# Nanobody mutations against a Jannaschia DUF6985 protein

The target was a DUF6985 domain-containing protein from Jannaschia, possibly just one domain of it. Its site spanned several strands, nearby loops and a short helical segment, mixing acidic and aromatic side chains.

Target sequence: MTHRETPVRPPIFGGVEVALLEFEPITDDGRAAFDRFMTLPPEALSTTWRHVYAYYRDYHSAVGGEDWLDAQMGVPAGPEAIWAHVRPRSITVRQDYFKTAWFVSLEADCDWEAEHGLNICWRDGTDLVKVGGYDGHVTNDDAYDDPKLANVIYAASSPEFRIYRDERAG

Starting nanobody, numbered sequentially like the target: QVQLQESGGGLVQPGGSLRLSCAASGDVFRIAIMGWYRQSPGKQRELVATINDFNRKKHVYSVKGRFTISRENAKNAWYLQMNSLKPEDTGVYYCHAERSRRRISWGQGTQVTVSS

Predicted complex (target, then binder):
Amino acid sequence: MTHRETPVRPPIFGGVEVALLEFEPITDDGRAAFDRFMTLPPEALSTTWRHVYAYYRDYHSAVGGEDWLDAQMGVPAGPEAIWAHVRPRSITVRQDYFKTAWFVSLEADCDWEAEHGLNICWRDGTDLVKVGGYDGHVTNDDAYDDPKLANVIYAASSPEFRIYRDERAG
Amino acid sequence: QVQLQESGGGLVQPGGSLRLSCAASGDVFRIAIMGWYRQSPGKQRELVATINDFNRKKHVYSVKGRFTISRENAKNAWYLQMNSLKPEDTGVYYCHAERSRRRISWGQGTQVTVSS
């Protein structure tokens, strides 16, 4: 099916151009969420680095990344360095399954996970709620059918890498 | 790119059963959501069921309890078991695969007709 792509430059990504993907008309509420997202400054991304780094570390541990992944992408010095390994590509404005809120959903390439990449979702345009590989959902409780994950931003396979909303800036 | 082929449609009496199959080929890695849609004559294509990579299944209300989506990763295939079929279920059934929001693939469709 056809969709519209519009180039946009969200300030939160430091002026990187991405595609806004529209598969159906965005309602006034969806547009409001998008407009709020477009007000986020680059500094708002700093709380996101920790979760993205947790995703990288979880994947690295799971695949024994010391043997091959370090050779491919290098070893990031810490959470702040992880964003250099990410390339934002597109955003979508969409609702969750039960249509309770509007979300901005980023799809990005990342150096450690080529198959699912990186997906980051903000409820109402500004509230970070999900980081992980692309799975077609905007919240983790919906993706896993588990209400205990409603407050989990990165749903790690290893408990040591899970990050909850209340653990921001740690 | 992903190519999808449906099979298993046909003519069946009300109360009967059918099992639809979708076979995926091509670049089948990265499929995040697999699903089935249907389209009756003169109507828009509508969602029937989805299953994600974590085995989370969703069915629309009109088919819940009668239809079951499932998948077989070793065969890159997913299925729609349709029980207790009603005339209202008549239509062309399309499988779909979503690798990313930009990369959605559709099958060509298989006809399901529920008629006495």

All structures and mutation effects were computed, not measured. Each design added one nanobody mutation to the best design so far, initially the starting sequence.

## Design 1: F54L

The F54L variant was predicted to bind much more weakly than the start. In CDR2, phenylalanine had rested against the target's D135, A143 and Y144, whereas leucine reached only Y144. Neighboring contacts also rearranged, leaving the cause uncertain.

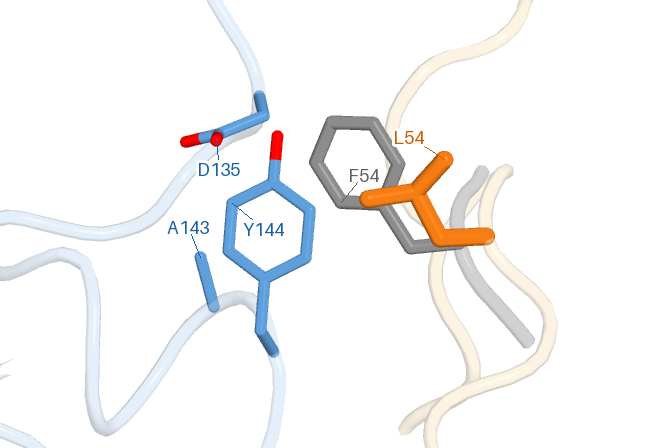
F54L beside target D135, A143 and Y144, with the old side chain gray, the new one orange and target residues blue. Dashes in these pictures mark polar contacts in a single prediction; a bond that most other predictions lack is treated as absent in the text.

## Design 2: S100A

Under S100A, predicted affinity fell sharply, and no reliable binding pose emerged. This CDR3 serine had only grazed the target's E107 and Y134, so its contacts did not explain the loss.

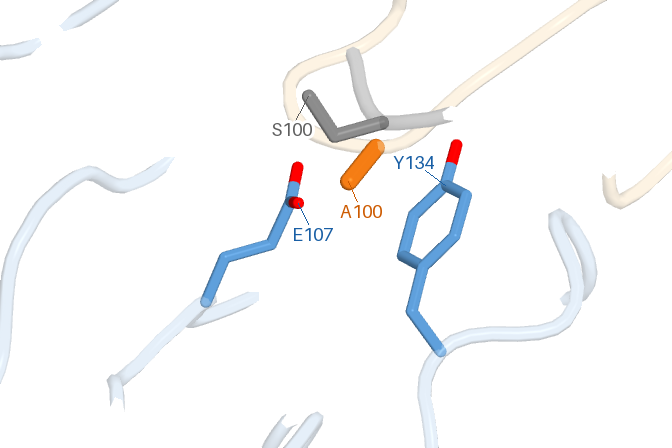
S100A with target E107 and Y134.

## Design 3: R101E

Checked in silico, R101E looked like a major downgrade, again without a credible pose. The CDR3 arginine had lain against the target's F23 and E107, hydrogen-bonding to E107 through its backbone. Glutamate may have been repelled by that acidic neighbor.

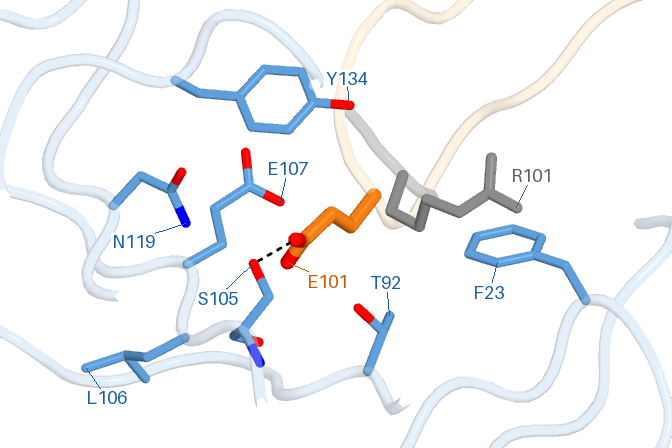
R101E with target F23, T92, E107 and Y134.

## Design 4: R102Y

In the modelled complex, R102Y bound less favorably than the start. This CDR3 arginine had formed a salt bridge with the target's E5 and touched L21. Tyrosine met F23 and T92 instead, in a shifted pose. Losing the charge pair probably contributed.

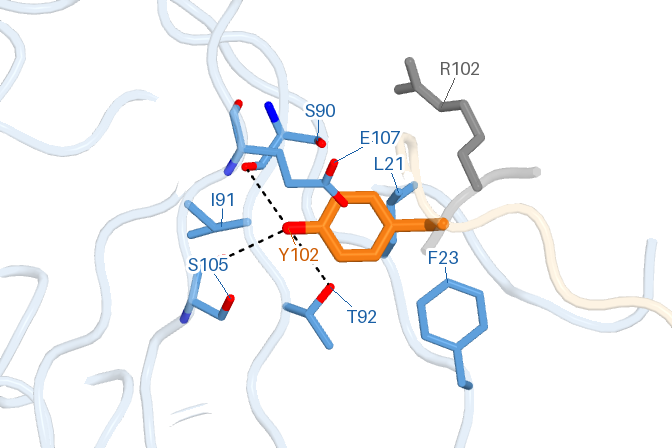
R102Y with target L21, F23 and T92.

## Design 5: F54R

The F54R variant was predicted to bind tighter and became the best design so far. Arginine gave up phenylalanine's contact with target A143 but still lay against D135 and Y144, adding a salt bridge to the former and a hydrogen bond to the latter. These polar bonds may have helped in this background.

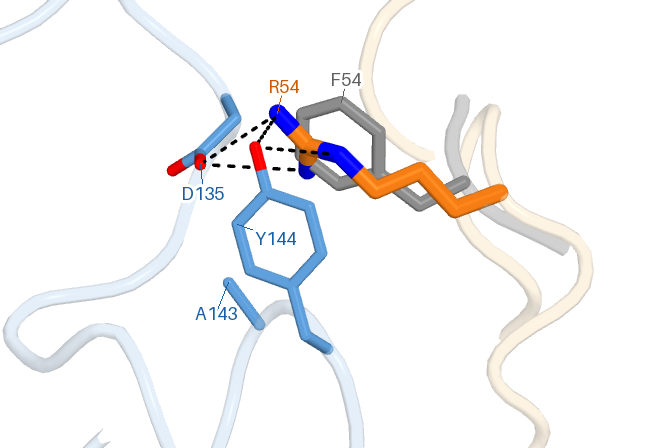
F54R with target D135, A143 and Y144.

## Design 6: I104Q

With I104Q, predicted affinity rose, and the mutation was kept alongside F54R. In CDR3, glutamine settled against the target's F23, which isoleucine had only brushed. The nanobody's I33, L47 and T50 also gathered around target Y97, while its K58 left Y97 and its R56 lost its bonds to target D142. The gain may therefore have reflected broader repacking.

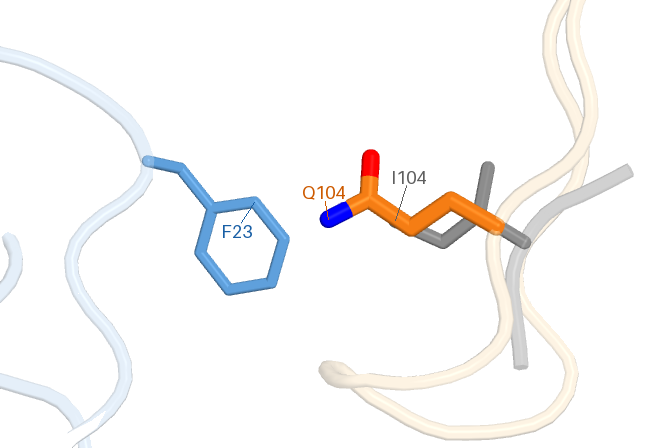
I104Q with target F23.

## Design 7: E98I

Computationally, E98I looked like a step down from the best design so far. The CDR3 glutamate had hydrogen-bonded to the target's Y134, which isoleucine could touch but not bond with. That loss may have mattered, as may the nanobody's I33 and T50 leaving target Y97.

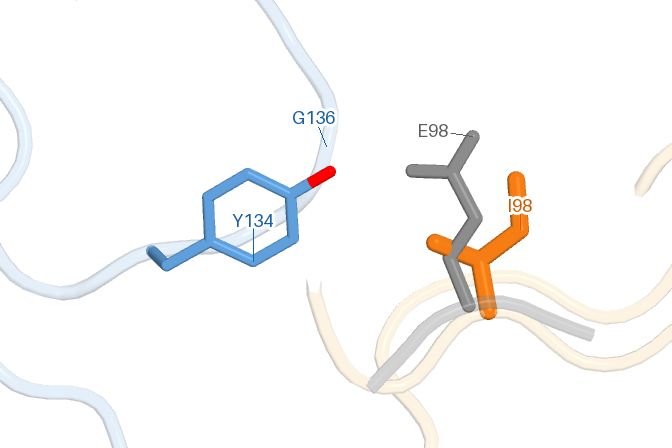
E98I with target Y134 and G136.

## Design 8: A32L

The A32L variant bound far less favorably in the model. Leucine retained this CDR1 alanine's contacts with target Y134 and D135 and added H116, while the nanobody's I33 lost target Y97. The extra bulk may have disturbed a close fit.

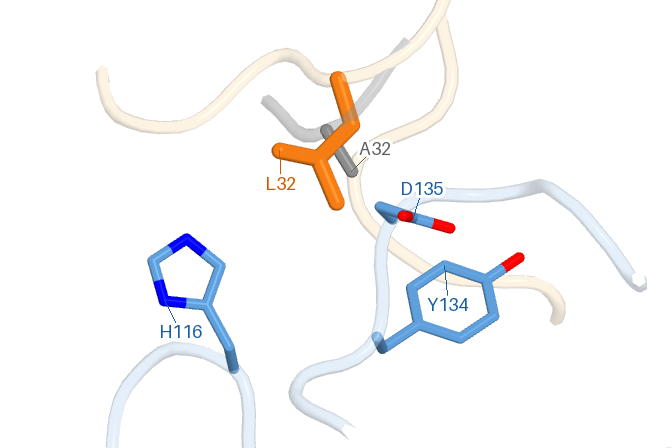
A32L with target H116, Y134 and D135.

## Design 9: R102Y

Added to F54R and I104Q, R102Y was predicted to bind much more weakly. Tyrosine preserved the contact with target L21 but not the salt bridge to E5. The nanobody's K58 also lost its salt bridge to target D145, so the cost may have extended beyond CDR3.

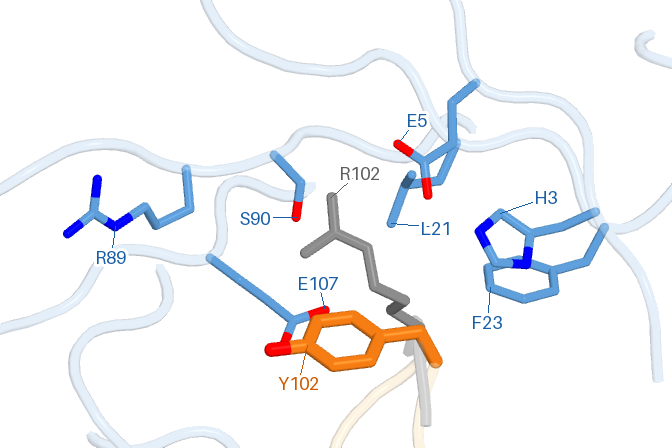
R102Y with target E5, L21 and F23.

## Design 10: H59K

Under H59K, predicted affinity declined. In CDR2, histidine had skimmed the target's F98, and lysine only skimmed Y97. Such faint contacts explained little, although the nanobody's I33 again lost target Y97.

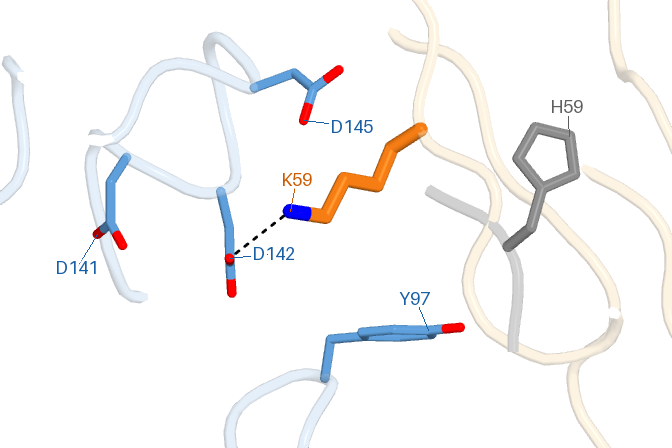
H59K with target Y97, D142 and D145, the old binder overlaid on the new pose.

## Design 11: R56V

In silico, R56V looked like an upgrade, and it joined F54R and I104Q in the best design so far. By then, this CDR2 arginine lay against target Y144 and D145 without forming a salt bridge. Valine kept both contacts and added A143. A compact nonpolar side chain plausibly suited this helical edge better than a long, flexible one with an unpaired charge.

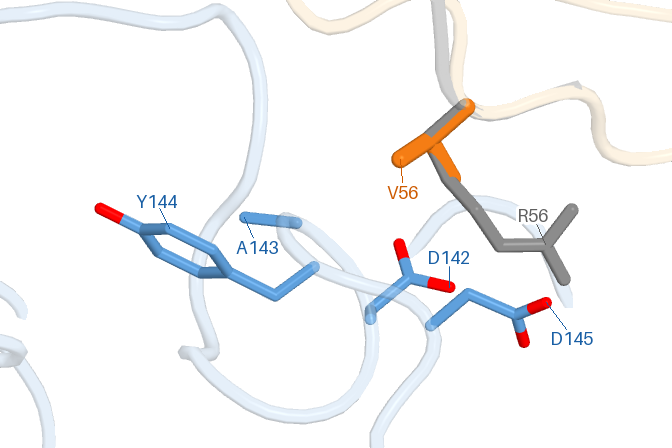
R56V with target A143, Y144 and D145.

## Design 12: A32L

Modelled with V56 in place, A32L bound less favorably than the best design so far. Leucine again added target H116 to alanine's Y134 and D135 contacts, while the nanobody's K58 lost packing against target D145. This too suggested limited room at position 32.

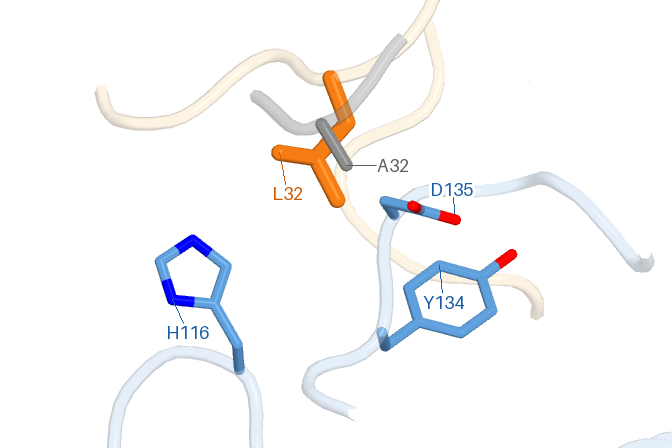
A32L with target H116, Y134 and D135.

## Design 13: E98I

On the V56 background, E98I was predicted to bind more weakly. Nonpolar contact again replaced the hydrogen bond to target Y134, and the nanobody's I33 left target Y97. The repeat supported a need for a polar partner for Y134.

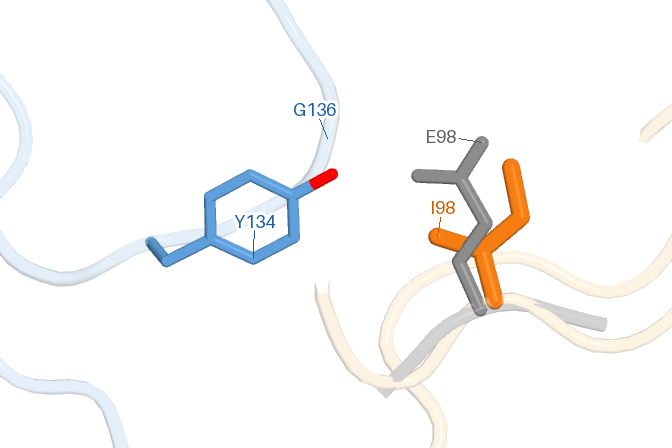
E98I with target Y134 and G136.

## Design 14: R102Y

When R102Y was combined with V56, predicted affinity dropped. Tyrosine touched the target's H3 and L21 but lacked arginine's salt bridge to E5. Its ring had found different neighbors in each background, apparently never compensating for the missing charge pair.

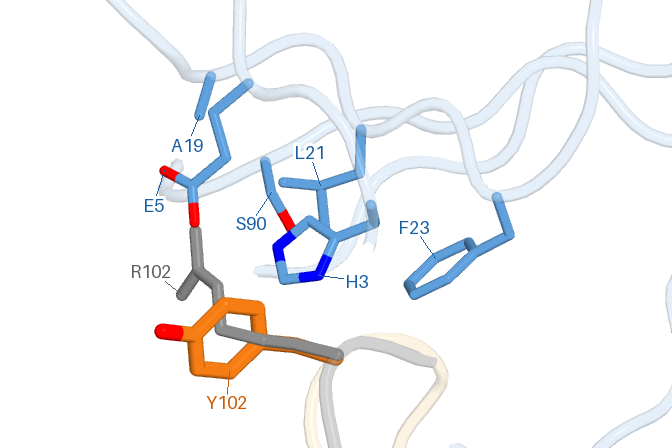
R102Y with target H3, E5 and L21.

## Design 15: R101Y

Checked computationally, R101Y looked like a downgrade. Arginine had lain across target F23, T92 and R94, with backbone hydrogen bonds to E107 and Y134. Tyrosine kept the E107 bond but moved toward R89 and hydrogen-bonded to D109. Arginine's original placement seemed to be worth more, despite the like charge of nearby R94.

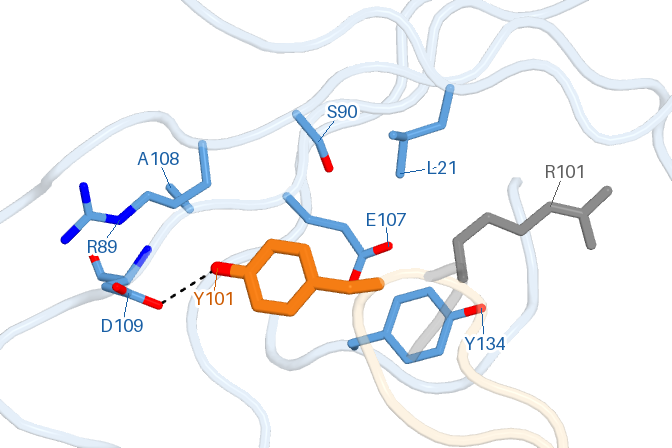
R101Y with target R89, E107, D109 and Y134.

## Design 16: R54I

In the model, R54I bound about as favorably as the best design so far and was not kept. Isoleucine touched only target Y144, losing arginine's hydrogen bond to it and the salt bridge to D135. Those bonds therefore appeared dispensable here. Leucine had made the same contact in design 1 and fared poorly, so side-chain shape or the intervening mutations may have mattered.

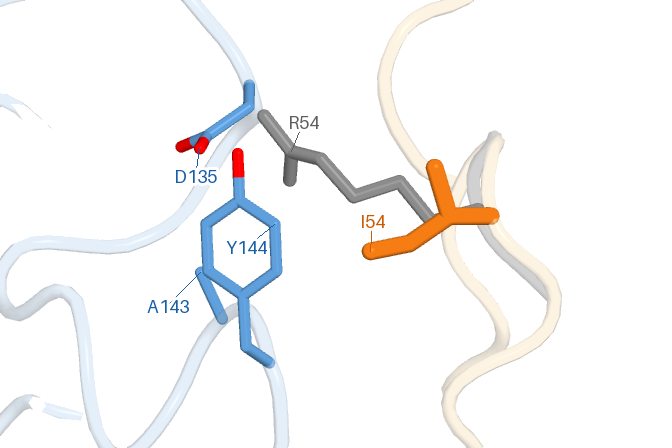
R54I with target D135, A143 and Y144.

## Design 17: R99G

The R99G variant was predicted to bind about the same and was not carried forward. This CDR3 arginine had scarcely reached target Y134, whereas glycine hydrogen-bonded to it through the backbone. That gain may have been offset by the nanobody's K58 losing its salt bridge to target D145.

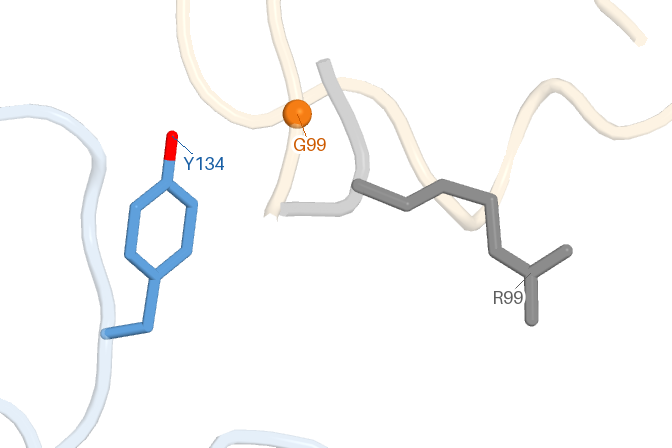
R99G with target Y134.

## Design 18: R30H

Under R30H, predicted affinity hardly moved, so arginine stayed. In CDR1, histidine retained the contact with target E115 but not the salt bridge, suggesting that this charge pair contributed little.

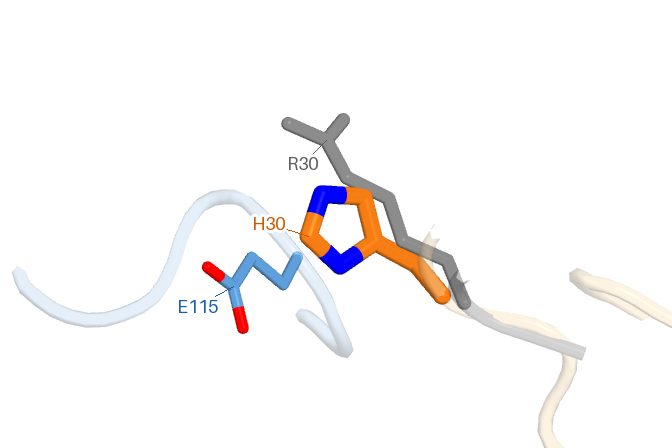
R30H with target E115.

## The final design

The best design overall was design 11, carrying F54R, R56V and I104Q. It had a confidently modelled interface and was predicted to bind far better than the start.

Final sequence: QVQLQESGGGLVQPGGSLRLSCAASGDVFRIAIMGWYRQSPGKQRELVATINDRNVKKHVYSVKGRFTISRENAKNAWYLQMNSLKPEDTGVYYCHAERSRRRQSWGQGTQVTVSS

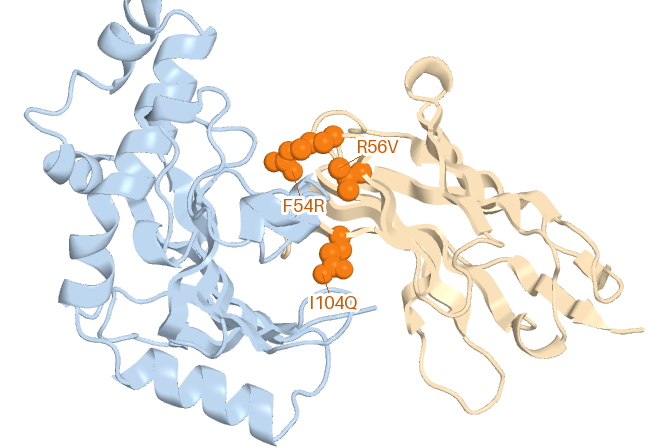
The final complex, with the target pale blue, the nanobody pale orange and side chains differing from the start as orange spheres.

## What the predictions favored

In CDR3, the predictions favored a hydrogen-bonding E98 facing target Y134, R101 lying across the target's strands, R102 paired with target E5, and Q104 against target F23. Serine was preferred to alanine at position 100, for unclear reasons.

In CDR1 and CDR2, they favored a small A32 beside target Y134 and D135, compact V56 against target A143 to D145, and histidine over lysine at 59. Position 54 preferred arginine to phenylalanine, although isoleucine later did about as well. The nanobody's I33, L47 and T50 around target Y97, its N52 bonded to target H137 and its K58 paired with target D142 and D145 also supported the modelled interface, but were never mutated.

The predictions argued against leucine at 32 or, in the starting background, at 54, isoleucine at 98, glutamate or tyrosine at 101, and tyrosine at 102. Positions 30 and 99 tolerated the substitutions tried. Neither an extra contact nor a salt bridge was enough by itself to foretell a gain in predicted binding.